Client: The target is an Ig-like domain-containing protein from Bacillaceae.

Target sequence: MSLKEIQEKISLLNKQTETYITAINQFFMGQNKIPQDSSLLGYFTYTVNTSNDDLGENIIIGDFQIKNLSNRTVEELYLCIKVDATDAYKFSGKFYVSNFNNNNSPASYWRQFQTNEEVSDNEHWFQLIEEKQLLPMETISFSNLQIKWRNDGFYSCTVQGFIFTNMENEGISALNMINVSTKS

Starting minibinder: NKLTKEEKALEKALKKEAKQAIKSNEKARKLGKRKEKKFGGEFKDFSKKYDLESPEDLAEYFDIPLDDN

Structure prediction before any mutation:
């Protein structure tokens, strides 16, 4: 198997995984049925664009999806996106940076926050704004997730997602993670 | 026809990517199996449409053990 064939098979496997998770969610949306496994389900939907050029820019772009599979409304929801990369990267997404006095429908349901100095620079923390709840069987998105880096030799990047609520002290790991390796 | 040091390094990095892709696929399959167990044949018939391929080719190429749980 060639290196190109291997990359294509990995991409196909991730796409099949994403498609299957989405199909599960769609199936249960039409049933108006709440599963006995009362939990939150988190996952990435994303695309990777890499450059062939030396010092070109590479990007992961996508969303992080959270579905409430329980019969209970989630009132406080927190998200941690952890990036483990071999070198520097730029992180961005659709969120508010400071306290937001919302007088209208919000453009995003997520606000960035810092827990304290113990949090490393590779952990990006967000909380759901007070005006938004996650109802049973509802899906909410952290949108326009972008991670960018430059071609500068070997690069490896792993992106993980973790979900927290005020009702459960254990973090919930996302169903999938993002893994990218590149070489110019 | 010969592998460079750079190509060998890329192959090693692809092994890491394959491990993670396989783990994610296995988690999704376990979720699907739990839903089949709970909700029965209607979901099972629905899920057949997705023709999920086993990651055996990647696992065999990189000698990665597959989890049956």
């Amino acid at each position: 198997m060639s290196l190109k064939e291997i990359q294509e098979k990995i991409s196909l496997l991730n796409k099949q995984t994403e498609t299957y998770i989405t199909a599960i969610n769609q199936f249960f949306m039409g049933q108006n049925k709440i599963p006995q496994d009362s939990s939150l389900l988190g996952y990435f939907t994303y695309t990777v664009n890499t450059s062939n050029d030396d010092l070109g820019e590479n990007i992961i772009i996508g969303d992080f999806q959270i579905k409430n599979l329980s019969n209970r409304t989630v009132e406080e929801l927190y998200l941690c996106i952890k990036v483990d990369a071999t070198d520097a990267y730029k992180f961005s997404g659709k969120f508010y940076v400071s306290n937001f006095n919302n007088n209208n429908s919000p453009a995003s349901y997520w606000r960035q926050f810092q827990t304290n100095e113990e949090v490393s620079d590779n952990e990006h923390w967000f909380q759901l704004i007070e005006e938004k709840q996650l109802l049973p069987m509802e899906t909410i998105s952290f949108s326009n997730l972008q991670i960018k880096w430059r071609n500068d030799g070997f690069y490896s990047c792993t992106v993980q997602g973790f979900i927290f609520t005020n009702m459960e002290n254990e973090g919930i790991s996302a169903l999938n993670m993002i893994n990218v390796s590149t070489k110019s | 026809n010969k592998l460079t040091k750079e190509e060998k390094a890329l192959e090693k990095a692809l092994k890491k990517e394959a491990k993670q892709a396989i783990k994610s696929n296995e988690k999704a399959r376990k979720l699907g199996k739990r839903k089949e167990k709970k909700f029965g044949g209607e979901f099972k018939d629905f899920s057949k449409k997705y023709d999920l391929e086993s990651p055996e080719d990647l696992a065999e190429y990189f000698d990665i053990p597959l989890d049956d749980n």

Consultant: Every structure and binding outcome here is predicted, not measured.

Client: What does swapping binder aspartate 51 to lysine do?

Consultant: Predicted binding is essentially unchanged. This loop aspartate only grazes target Gln16, and lysine finds no steady partner, so charge here seems unimportant. Binder Asn25 loses its hydrogen bond to target Thr17. The starting design remains the reference, the best so far.

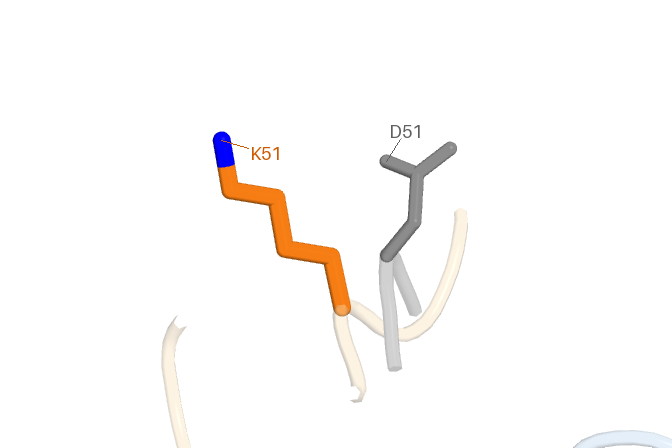
Aspartate 51 to lysine, old side chain gray and new orange; target residues, otherwise blue, are too distant to appear. Here and below, any dashes link polar atoms that lie close in one sampled model; the discussion ignores those that don't recur across predictions.

Client: What about leucine 14 to arginine with glycine 32 to leucine?

Consultant: Predicted affinity falls. In helix 1, Leu14 nestles among target Leu3, Ile6, Gln7 and Ile10, while Gly32 skims target Tyr20 and Ile24. The variant cannot be placed reliably. A charge in that greasy patch may hurt, but either swap could be responsible.

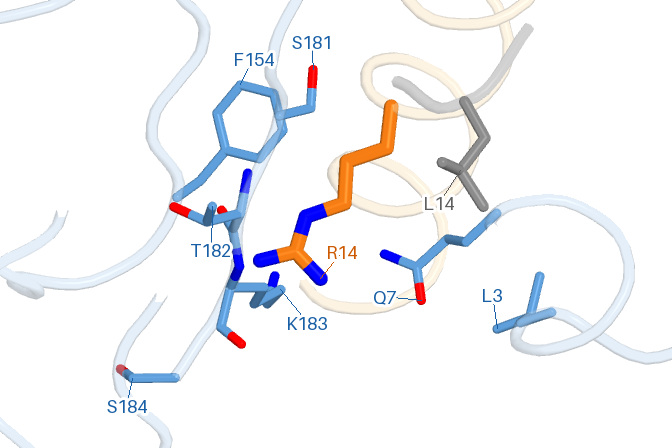
Leucine 14 to arginine, overlaid on the earlier pose near target Leu3, Gln7 and Phe154.

Client: And leucine 10 to glycine with lysine 35 to methionine?

Consultant: The pair is expected to reduce affinity. Leu10 rests on target Leu3 and Lys35 on target Phe28, but their replacements' contacts are uncertain. Glycine removes a side chain and may loosen helix 1, though its effect isn't isolated.

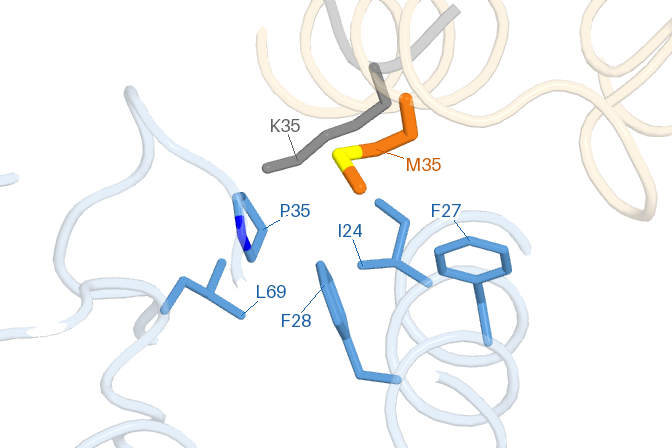
Lysine 35 to methionine, with target Ile24, Phe27 and Phe28.

Client: How does phenylalanine 39 to tyrosine fare?

Consultant: Predicted affinity rises. The helix 1 ring still lies against target Phe28, and tyrosine adds a hydrogen bond to target Glu170, plausibly through its hydroxyl. The binder also shifts, bringing its Lys23 and Lys27 to target Glu130 and Glu76. This becomes the reference.

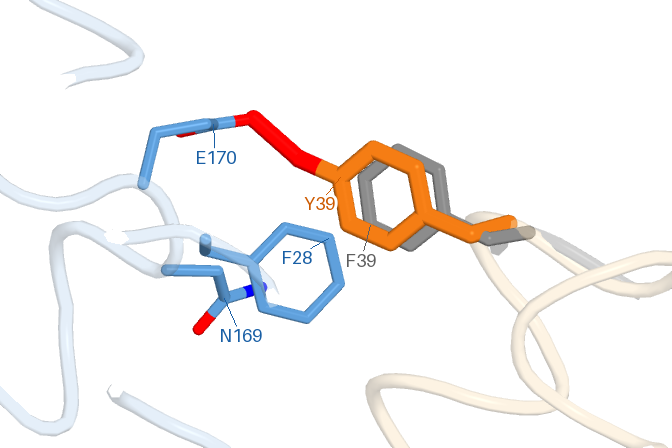
Phenylalanine 39 to tyrosine, with target Phe28, Asn169 and Glu170.

Client: The next round pairs leucine 14 to isoleucine with leucine 58 to tryptophan. What happens?

Consultant: Predicted binding is greatly reduced. Ile14 keeps target Leu3 and Ile6 but loses Gln7 and Ile10. In helix 3, Trp58 trades target Ile10 for Leu12 and Leu13, and the binder moves. Both swaps give up packing around target Ile10, which may explain the loss.

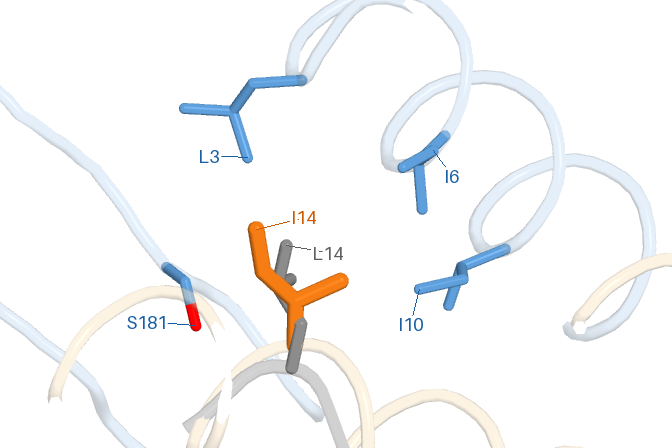
Leucine 14 to isoleucine, with target Leu3, Ile6 and Ile10.

Client: What about alanine 13 to glutamate?

Consultant: Predicted affinity falls. Neither residue at this helix 1 position touches the target steadily, so local contacts don't explain it. Elsewhere, binder Lys23 and Lys35 lose packing against target Glu130 and Ile24, respectively.

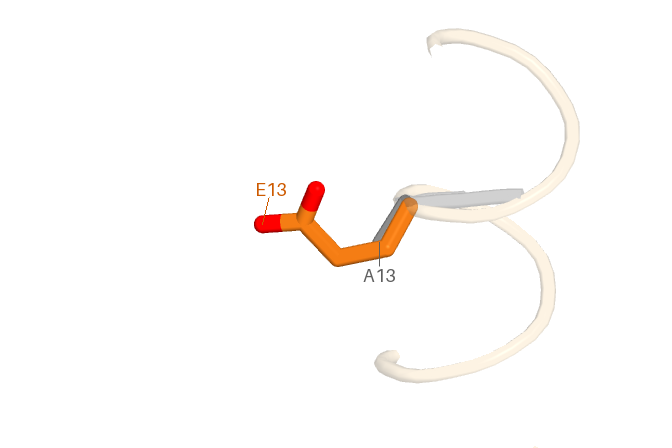
Alanine 13 to glutamate, with no target residue near enough to draw.

Client: And glutamate 17 to leucine with lysine 27 to alanine?

Consultant: These are expected to reduce affinity sharply. On helix 1, Glu17 leans on target Ile10, and Lys27 forms salt bridges with target Glu76 and Glu130. No dependable pose emerges afterward. Alanine cannot make those bridges, but the leucine may contribute too.

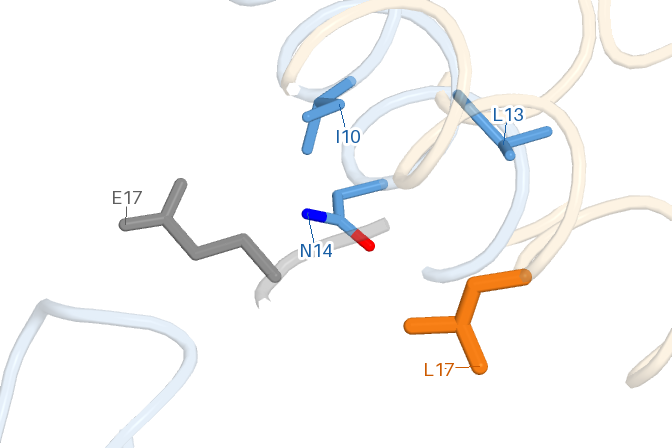
Glutamate 17 to leucine, overlaid on the earlier pose near target Ile10, Leu13 and Asn14.

Client: What comes of alanine 28 to leucine with leucine 31 to valine?

Consultant: Predicted affinity falls steeply. In the reference, Ala28 meets target Ile21 and Leu31 meets target Ile24, while the variant's placement is unresolved. Enlarging one side chain and shortening the other may spoil how helix 1 fits the target helix.

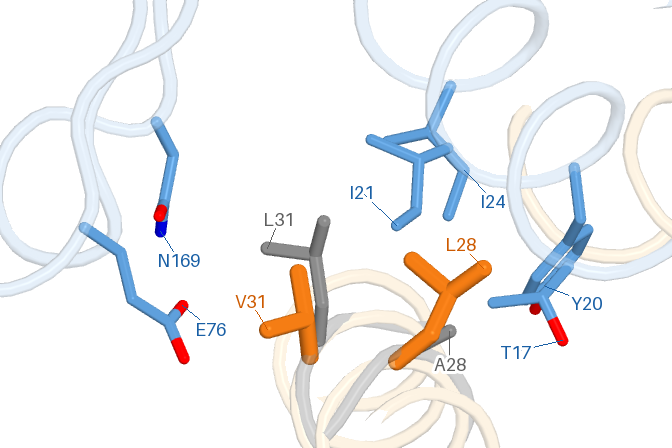
Alanine 28 to leucine and leucine 31 to valine, overlaid on the earlier pose near target Tyr20, Ile21 and Ile24.

Client: And alanine 28 to leucine alone?

Consultant: Predicted binding is again greatly reduced, with no trustworthy pose, so the loss doesn't require the valine. In this arrangement, the space beside target Ile21 seems too small for leucine. The reference still carries only the Tyr39 swap.

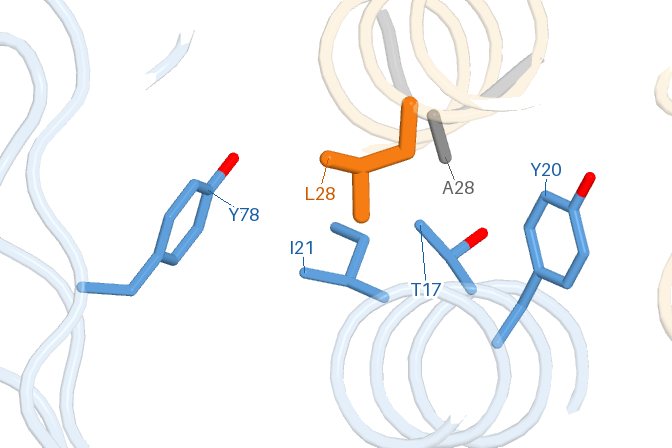
Alanine 28 to leucine, overlaid on the earlier pose near target Thr17, Tyr20 and Ile21.

Client: What does glycine 41 to proline do?

Consultant: It is expected to enhance affinity. Neither residue holds a target contact, but proline restricts the backbone and may reorient the start of helix 2. The pose changes: binder Glu7, Ala9 and Leu10 reach target Lys183, Phe154 and Ser181, while binder Lys23 leaves target Glu130 and binder Lys27 stops packing against target Glu76. Pro41 joins Tyr39 in the reference.

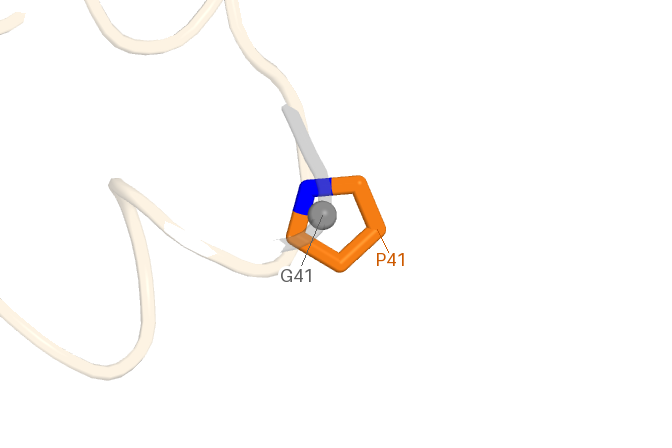
Glycine 41 to proline, with no target residue close enough to show.

Client: How does alanine 13 to glutamate fare on this reference?

Consultant: Predicted affinity falls sharply. Ala13 now sits against target Phe154, and the variant has no reliable placement. A larger, charged side chain probably suits that ring poorly, which could explain a heavier penalty than when this position lacked a partner.

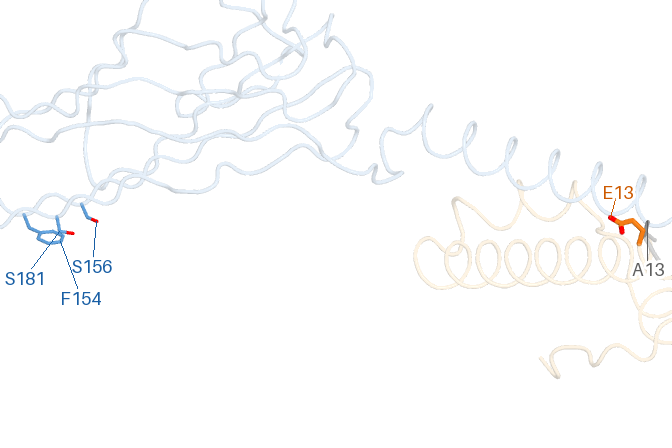
Alanine 13 to glutamate, with target Phe154, Ser156 and Ser181.

Client: What about alanine 28 to leucine with lysine 35 to leucine?

Consultant: Predicted binding is improved. Where Ala28 touches target Tyr20 and Ile21, Leu28 reaches target Gln16, Thr17, Tyr20 and Leu175. Leu35 gives up lysine's hydrogen bond to target Ser38, keeps target Phe28 and adds target Ile24, both good nonpolar partners.

The pose that comes with Pro41 may make room for Leu28, despite its earlier loss, or Leu35 may compensate. This round cannot separate them, and both enter the reference.

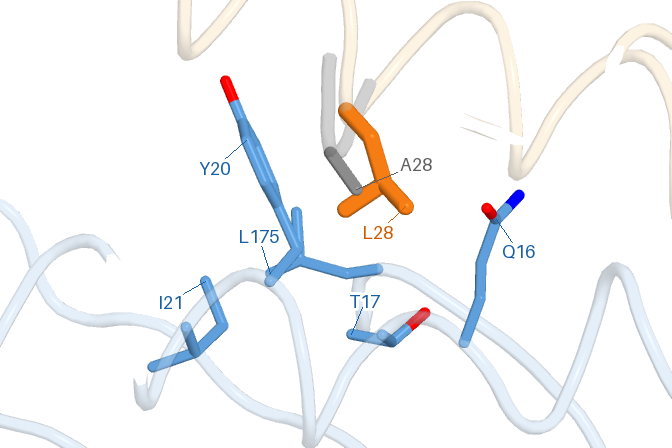
Alanine 28 to leucine, with target Gln16, Thr17, Tyr20 and Leu175.

Client: And glutamate 7 to leucine?

Consultant: Predicted affinity holds about level. Glu7, early in helix 1, touches target Leu3 and forms a salt bridge with target Lys183, whereas leucine simply lies against that lysine. The bridge appears replaceable, and the reference keeps Glu7.

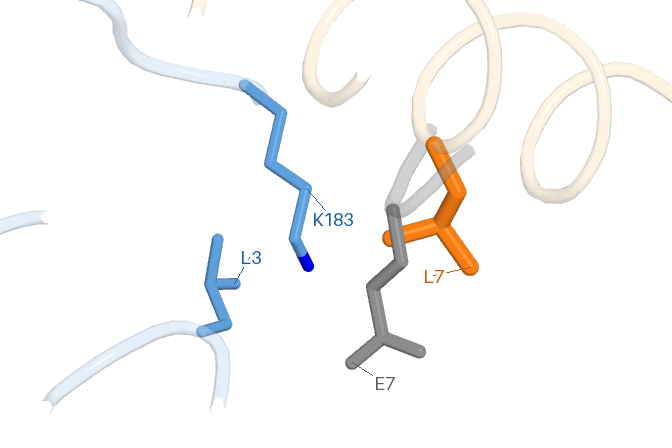
Glutamate 7 to leucine, with target Leu3 and Lys183.

Client: What happens with leucine 58 to phenylalanine?

Consultant: Predicted binding is strongly reduced. Leu58 fits against target Ile6, Lys9 and Ile10. Phenylalanine keeps the lysine but leaves both isoleucines for target Leu12, Leu13 and Gln16. Binder Lys16 also loses its salt bridge to target Asp84. The resemblance to tryptophan here suggests that bulky rings fit poorly.

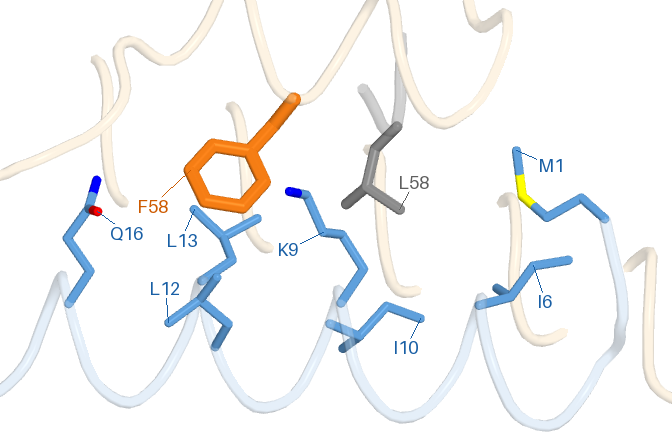
Leucine 58 to phenylalanine, with target Ile6, Lys9, Ile10, Leu12 and Leu13.

Client: And leucine 28 to methionine?

Consultant: Predicted affinity falls a long way. Methionine retains target Tyr20 and Leu175 but loses Gln16 and Thr17, and binder Ala9 parts from target Phe154. Leucine's branched shape may fill this site better than a slender, flexible chain.

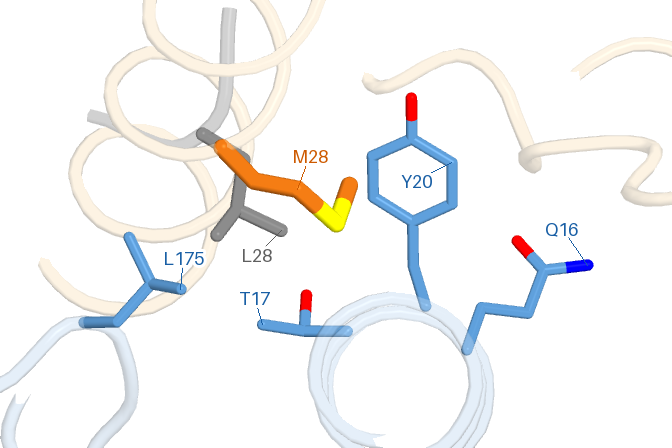
Leucine 28 to methionine, with target Gln16, Thr17, Tyr20 and Leu175.

Client: What does glutamate 53 to valine do?

Consultant: It leaves predicted binding about the same. This loop position loses its salt bridge to target Lys9 but gains packing against that lysine and target Leu13, and its backbone hydrogen bond to target Gln16 persists. The gains and losses may cancel, and the reference stands.

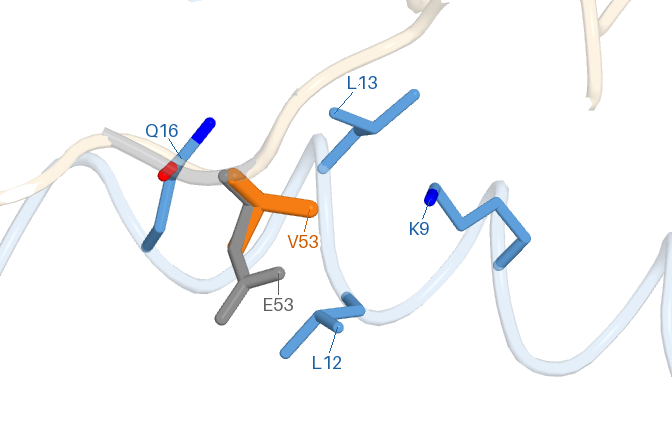
Glutamate 53 to valine, with target Lys9, Leu12, Leu13 and Gln16.

Client: Which design is best overall?

Consultant: The one carrying Leu28, Leu35, Tyr39 and Pro41, whose predicted binding is greatly improved over the start.

Final sequence: NKLTKEEKALEKALKKEAKQAIKSNEKLRKLGKRLEKKYGPEFKDFSKKYDLESPEDLAEYFDIPLDDN

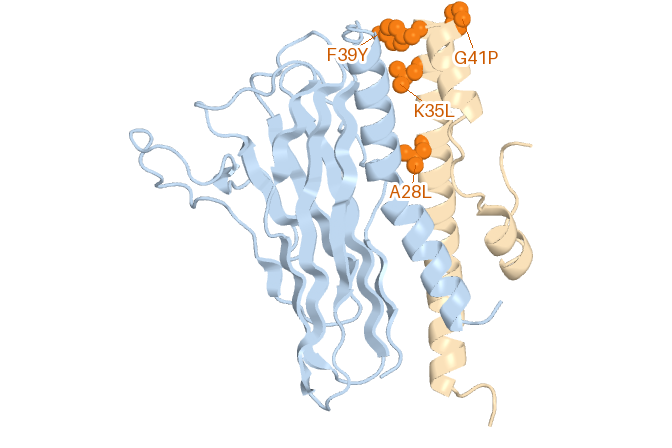
The final complex, target pale blue and binder pale orange, with side chains that differ from the start as orange spheres.

Client: So what does this target want from a binder?

Consultant: The predictions favor closely fitted nonpolar side chains along the target's helical face. Binder Leu14 and Leu58 together cover target Leu3, Ile6 and Ile10. Binder Leu31, Leu35, Phe43, Phe46 and Tyr50 cover the stretch from target Tyr20 to Phe28, though those three binder rings are untested by swaps.

They also favor tyrosine at binder position 39, for packing plus a hydrogen bond, finally to the backbone of target Gln36, and proline at binder position 41, probably for shape. Binder Leu28 is favored only alongside Pro41 and Leu35. Binder Glu17, Gln20 and Ser24 add hydrogen bonds to target Ser181, Asn179 and Leu175, while binder positions 7, 51 and 53 tolerate the swaps tried.

On the binder, the predictions argue against glutamate at 13, methionine at 28 and aromatic rings at 58, and less certainly against replacing Leu14. Shape appears to matter more than added bulk, and a swap disfavored in one pose can belong to a better design in another.